Biochemist: What surface does this nanobody cover?

Structural biologist: A patch of strand, loops and helix on an FkbM family methyltransferase from Frankiaceae. The structures and the effect of every substitution are computed, not measured.

Biochemist: The target sequence is: MALTSSLAERIPDKVFASAIAYAHRRFEPILSQVRMFVDPHQTAVDVGAWYGPWTYWLSRVARSVVTVEANPELADFVARTAPSNVTVVPKAASDTAGTARLWLPPGGRGTEGRASLLRPTGRDAAGASAAEGRTVDVETIRLDSLDLRDVGLIKVDVEGHELAVLRGAEGLVRRFRPVLVVEVEDARSPAADTLDLLASWGYEGTFHLDGVWHRLEGFDLVGHQRGMEAVAQHGYLRAVAEGTGDSYVNTIVFRPRAARI

The starting nanobody, numbered sequentially along its chain, is: QVQLQESGGGLVQAGGSLRLSCAASERISNFYYMGWFRQAPGREREFLAQIDGRGYLSYYAESVKDRTTISRDNAKNTVYLEMNNLNADDTGIYFCAASRRPLRGSSESYVYWGQGTQVTVSS

Modelled complex:
């Protein structure tokens, strides 16, 4: 039986943050290996934090974490629950500074409180129009404008806006050559555009599938995603319980290519 | 080979509302931005609104943001423009456009264009 909305809202914030961090590690097993990508003397940046599972694990290994989350309610949640080495920026990372409207789908992942995690996907907002959700006015920023120093890792997962976030971080990327952990989801925005940008910056990708690391080069990512479309339609808790998170590839770890002599 | 087709134009009373549709010949998630522009007689094409591939962020021209909404339905491969409180200055041809790159607000950044649909606001 799923928790009622009343019971879900009674869980203390820090307990919920910890629970979602551990549950999300099953959904995204790369999180169990975050030490492979993070220099403990450098800053990690978590863009699109949601309830903060990446922030949670990054804060335990990085010197500091900067969390950029556009949804004001989620940004506030992370600020209340994160350790003292985390700074939360309640803004939308993008390619330009300014204002925009952030769309919050009805019943989407974490956009309407904790109880939304219990809703079956067959009745929720997958493919919903803006008329079925709500919008909030948000400030947009470029990551370059944050005057960050010594950045070792940037994670980007912003519902199909990743290319704009990356373009707004070009200065950071060229200066610090961080590990880039990027959600690449062709159904939300063209995968090729993101892959081409990162290749132009001298980056190459790897991904985790069924317990093994693979090179992105030569892998038909789009074909894989088309063949696995049903995976994206499962409810969050069911996907965690069934262990299906490691059979679908949308999170790519990009590193600068090694110099060739 | 990408085709964009606008519909929903026509004659509208001042103070009324319009809802335009733009149907695409391929998945609209293939485009990074989709947007709406308009052109009044004798004027340059004017940006109205744009929306990213999933509808995560939408952007509006300041002159219309208070009465305008852009939205998308990926299942129907369609982008919509709703505009309220129409006046005579809203008369013109309305164009749907698409881009595969994250560029804002400039008609020069959009590669694919529809044929346009006429909107005429009467008093």

We begin with D52->Y in CDR2, where the aspartate hydrogen-bonds to target H161. What happens?

Structural biologist: A large predicted gain makes this the current lead. The pose shifts, and Y52 lies against target D95 and H161, hydrogen-bonding to S94 and D95. Binder Y32 also reaches D95. Tyrosine probably suits this acidic spot by supplying a ring and a hydrogen-bond donor without negative charge.

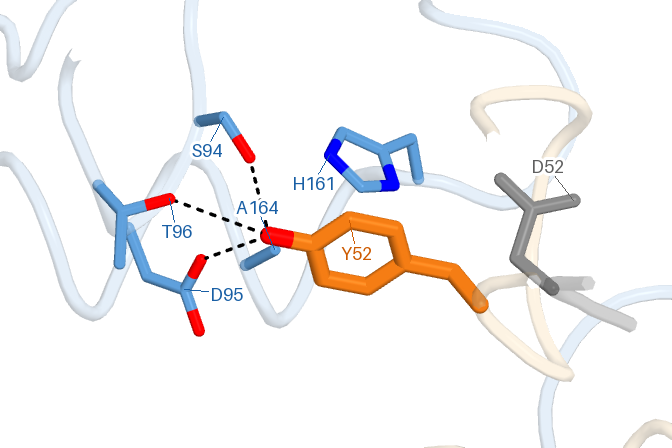
D52->Y beside target S94, D95 and H161, with the old side chain gray, the new one orange and target residues blue. Dashes in these pictures mark polar contacts in a single prediction; the discussion ignores those that don't recur across predictions.

Biochemist: What about N30->D, Y52->I and R54->L? N30 in CDR1 grazes target P190, Y52 holds D95, and R54 forms a salt bridge with D193.

Structural biologist: The modelled interface deteriorates sharply, leaving no reliable pose. Losing the tyrosine's ring and hydroxyl is a plausible cause, though the substitutions are not separated.

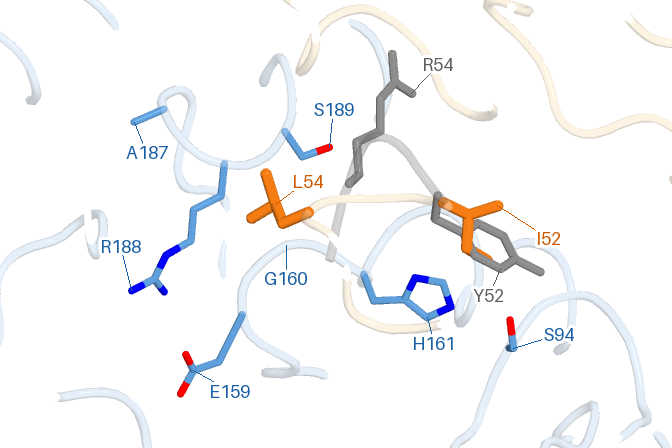
R54->L and Y52->I overlaid on the earlier pose, near target S94, H161 and R188.

Biochemist: And Y52->D, Y56->N and S58->G in CDR2? Y52 meets target D95, while Y56 and S58 pair their backbones with target W103 and R101.

Structural biologist: These are predicted to impair binding severely, and placement becomes uncertain. The step undoes the earlier gain, removes another ring and may loosen the strand pairing with a flexible glycine.

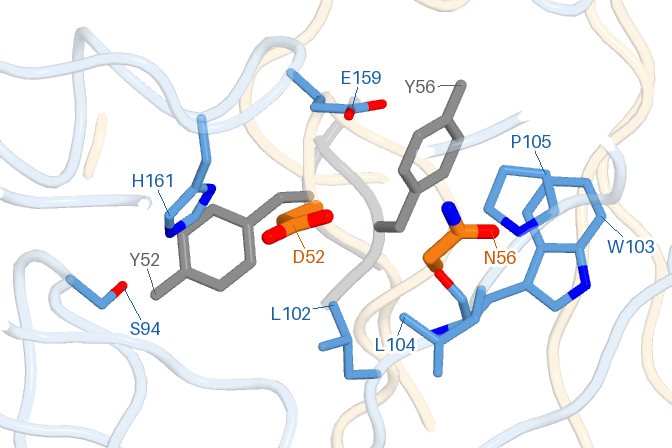
Y52->D and Y56->N overlaid on the earlier pose, near target S94, W103 and H161.

Biochemist: Next come R54->S and, in CDR3, P102->R and L103->R. R54 touches target H161, S189, P190 and D193, P102 rests on R167, and L103 has no stable partner.

Structural biologist: The variant outperforms in silico and becomes the current lead. S54 sits against target G160, while the new arginines make little contact. Binder Y56 moves from the W103 and P105 side chains onto target L102, V158 and E159. The smaller serine may let CDR2 settle, but no substitution can claim the credit alone.

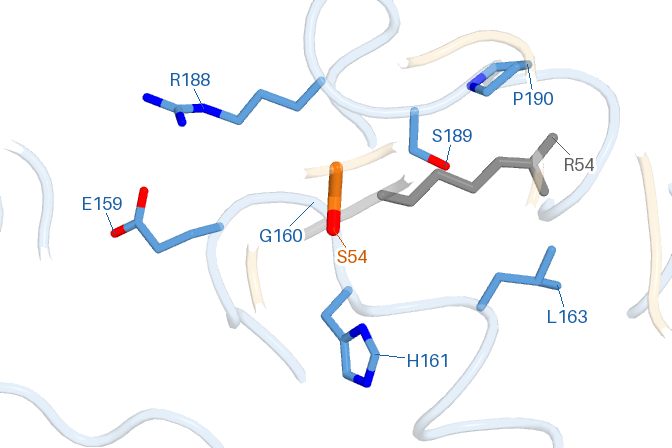
R54->S near target G160, H161 and S189.

Biochemist: How do N30->Q, Y32->M and Y52->F fare? N30 brushes target P190, both tyrosines hydrogen-bond to D95, and Y32 also covers L163, A164 and R167.

Structural biologist: They bring a large predicted loss. Q30 bonds to the target D186 backbone, M32 keeps only L163, and F52 contacts H161 and A164. Neither tyrosine's replacement can hydrogen-bond to D95, which suggests the hydroxyls matter.

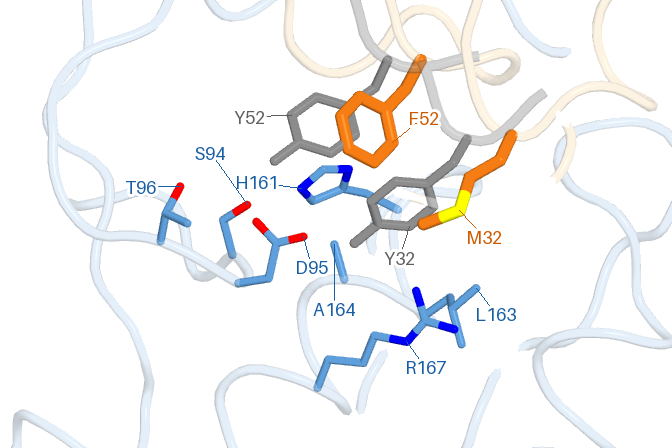
Y52->F and Y32->M near target D95, H161 and L163.

Biochemist: What of S54->Q, L57->I and S58->D? S54 touches target G160, L57 nestles among A92, A100, L102 and H161, and S58 pairs with R101.

Structural biologist: The combination is expected to hurt badly and yields no dependable pose. Isoleucine's branching may fit the leucine's niche poorly, though that is only a guess.

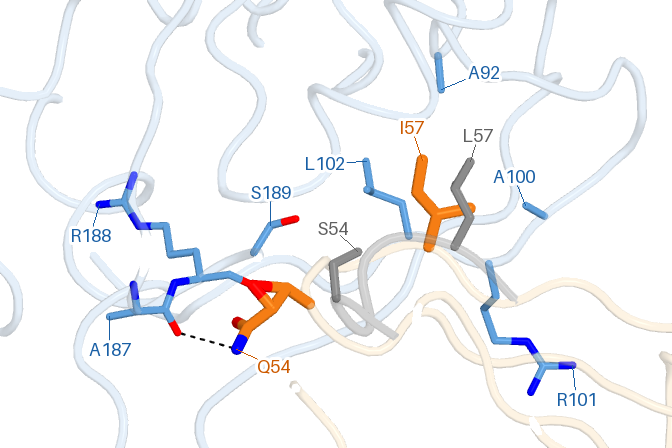
L57->I and S54->Q near target A92, A100, L102 and R188.

Biochemist: And S29->T, G55->V and L57->W? S29 skims the target loop from A187 to P190, G55 grazes W103, and L57 occupies that same niche.

Structural biologist: The variant underperforms heavily in silico, with no settled placement. Tryptophan may simply be too large for the niche.

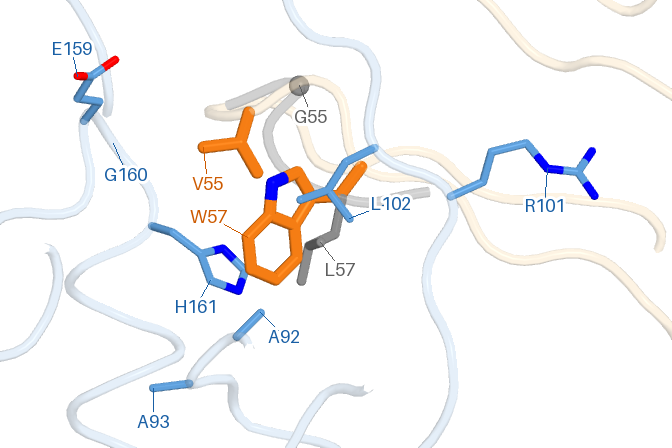
L57->W and G55->V near target A92, L102 and H161.

Biochemist: Take Y59->T, S99->E and G105->E. Y59 hydrogen-bonds to target T96 and lies on T99 and A100, while the two CDR3 residues lack lasting contacts.

Structural biologist: The modelled interface improves, and all three enter the current lead. T59 keeps only target A100, and neither glutamate finds a partner. Elsewhere, binder S29 meets target R188, Y60 hydrogen-bonds to R101, and D73 touches S129. The benefit may be indirect, since the substituted residues' own contacts don't explain it.

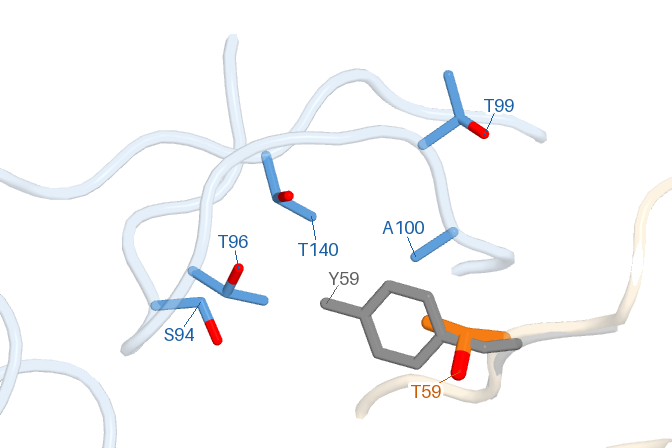
Y59->T near target T96, T99 and A100.

Biochemist: What follows from S29->Y, G55->F and R102->W? S29 bonds to the target A187 backbone, G55 hardly reaches W103, and R102 now forms a salt bridge with D95.

Structural biologist: A predicted loss. Y29 engages target D186, F55 lies across L102 and E159 to H161, and W102 moves to L163, R167 and L197. The pose shifts, and binder R27 loses its salt bridge with target D186. The added bulk perhaps displaces a better arrangement.

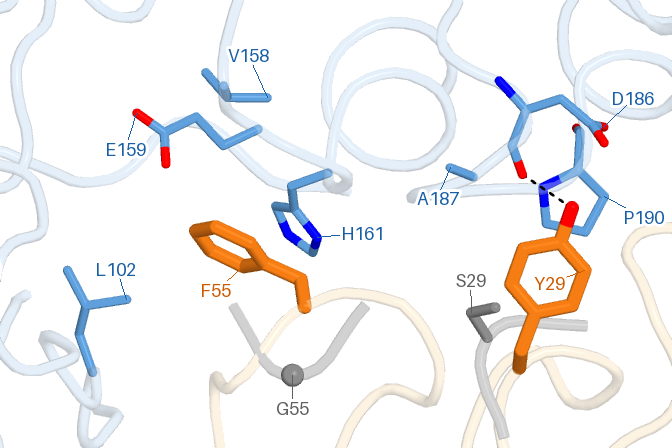
S29->Y and G55->F near target L102, H161 and D186.

Biochemist: Consider Y32->I, S58->R and R104->K. Y32 links target D95 to the helix at L163, S58 pairs with R101, and R104 sits near the like-charged R142.

Structural biologist: These are expected to hurt greatly. The pose moves, I32 scarcely reaches the helix, and K104 only brushes target D196. R58 keeps the backbone pairing and touches W103, but several framework contacts vanish. Losing the reach and hydroxyl of Y32 is a likely contributor.

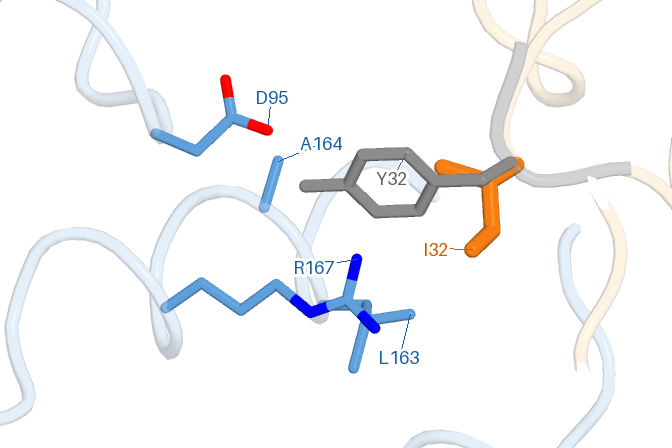
Y32->I near target D95, L163, A164 and R167.

Biochemist: How about Y56->N, S58->G and R102->G? Y56 covers target L102, V158, E159 and H161, S58 pairs with R101, and R102 holds D95.

Structural biologist: The predicted loss is large. Backbone pairing survives, but N56 leaves the tyrosine's patch for target W103, G102 loses the salt bridge, and binder L57 slips off target A100. Backbone bonds apparently cannot replace side-chain packing.

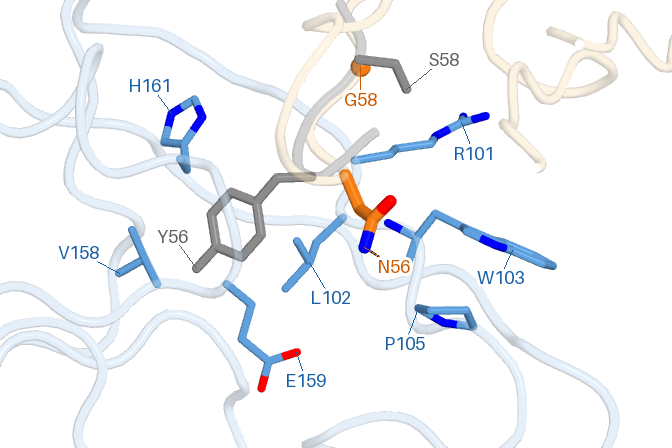
Y56->N and S58->G near target R101, L102, W103 and V158.

Biochemist: And R102->K alone? The arginine pairs with target D95, close to R142.

Structural biologist: Predicted binding is essentially unchanged, so the current lead keeps arginine. Lysine preserves the salt bridge, suggesting either positive side chain serves.

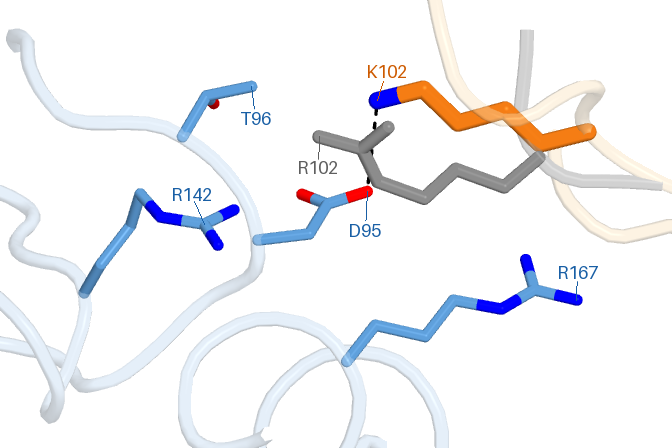
R102->K near target D95, R142 and R167.

Biochemist: What about S29->D, R101->Q and R104->L? S29 touches target A187 and R188, binder R101 has no regular partner, and R104 lies near target R142.

Structural biologist: The modelled interface deteriorates. D29 loses the backbone hydrogen bond, Q101 touches target D193, and L104 finds nothing. The weaker hold at position 29 may outweigh any relief of charge repulsion.

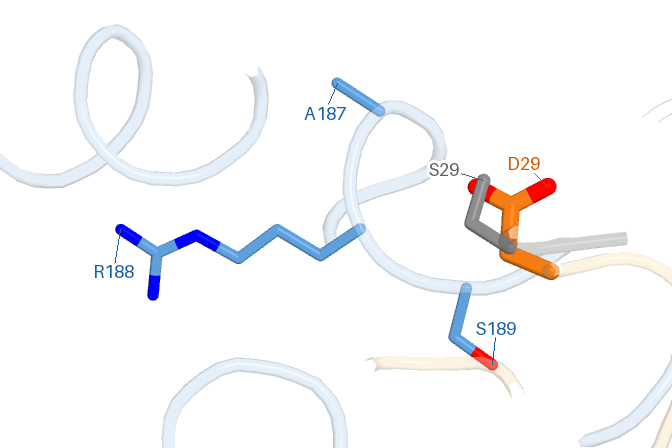
S29->D near target A187, R188 and S189.

Biochemist: Then Y52->D, Y56->G and R104->I? The tyrosines both contact target H161, and R104 neighbours R142.

Structural biologist: They are predicted to impair binding drastically, with no trustworthy pose. Removing both rings probably strips out the core of the interface.

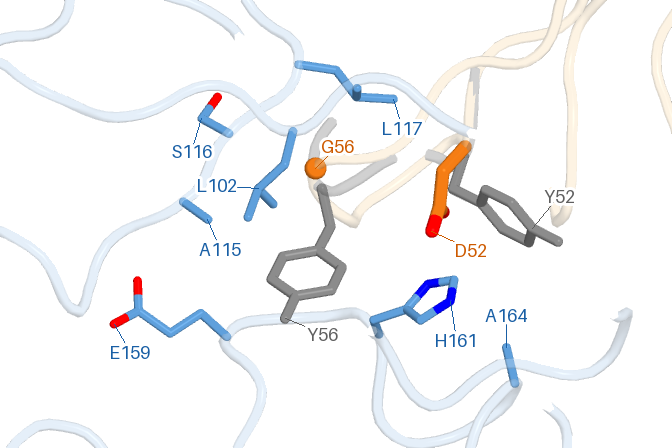
Y56->G and Y52->D near target L102, E159 and H161.

Biochemist: What does R101->D do? That CDR3 arginine has no consistent target contact.

Structural biologist: It performs about equally in silico and is not kept. D101 forms a salt bridge with target R167, while binder S29 loses contact with target R188. The changes may cancel, or an exposed charge pair may add little.

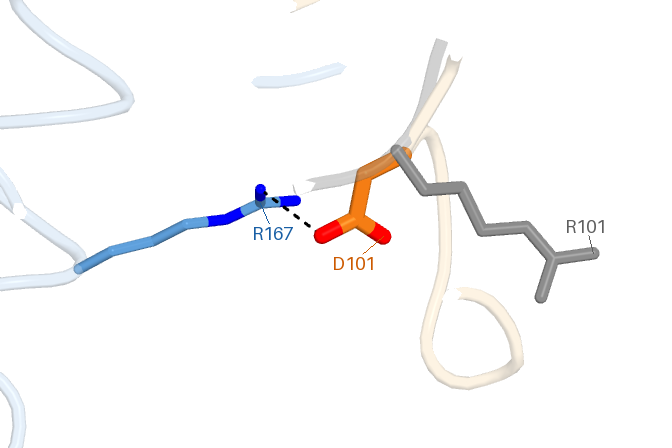
R101->D near target R167.

Biochemist: And Y32->E, Y56->F and S58->T? Y32 bonds to target D95, Y56 covers L102, V158, E159 and H161, and S58 pairs with R101.

Structural biologist: The modelled interface deteriorates greatly. F56 keeps most contacts except target E159, and T58 keeps the pairing, though several framework contacts go. E32 gains a salt bridge with target R167 but puts negative charge beside D95, the likeliest problem.

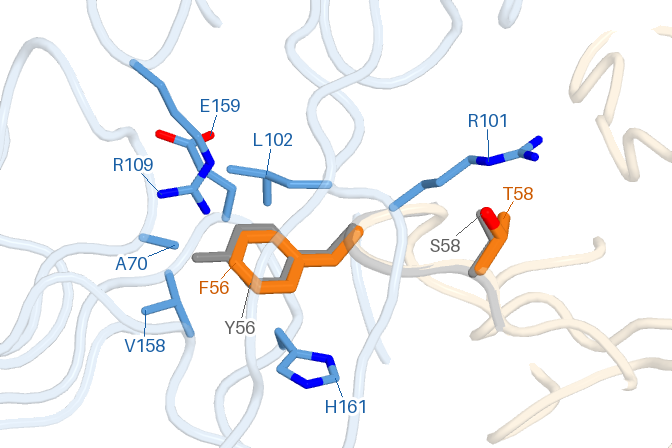
Y56->F and S58->T near target R101, L102, E159 and H161.

Biochemist: Which design comes out best overall?

Structural biologist: The one carrying D52->Y, R54->S, Y59->T, S99->E, P102->R, L103->R and G105->E. It far outperforms the start in silico, with a confidently predicted interface.

Its sequence is: QVQLQESGGGLVQAGGSLRLSCAASERISNFYYMGWFRQAPGREREFLAQIYGSGYLSTYAESVKDRTTISRDNAKNTVYLEMNNLNADDTGIYFCAAERRRRRESSESYVYWGQGTQVTVSS

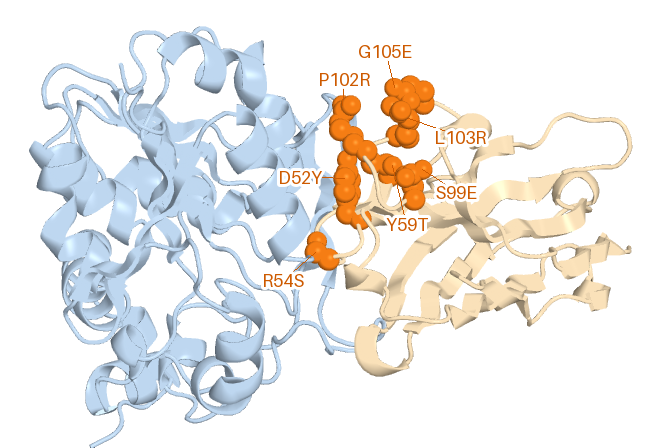
The final complex, with the target pale blue, the binder pale orange and side chains that differ from the start as orange spheres.

Biochemist: So what does this target want from a binder?

Structural biologist: The predictions favor tyrosines at binder positions 52 and 32, both hydrogen-bonding to target D95 while resting on H161 and the neighbouring helix respectively. They favor an aromatic ring at 56 over target L102 and V158, and leucine at 57 beside target A92 and A100. The backbones of binder 56 and 58 should pair with the target strand at W103 and R101. Small polar residues appear to suit binder 29, 54 and 59, and either arginine or lysine suits 102.

They disfavor negative charge at 32 or 52, loss of those tyrosine hydroxyls, and probably extra bulk at 55 or 57. Among the gains, only Y52 is isolated by a single substitution, so the other preferences are more tentative.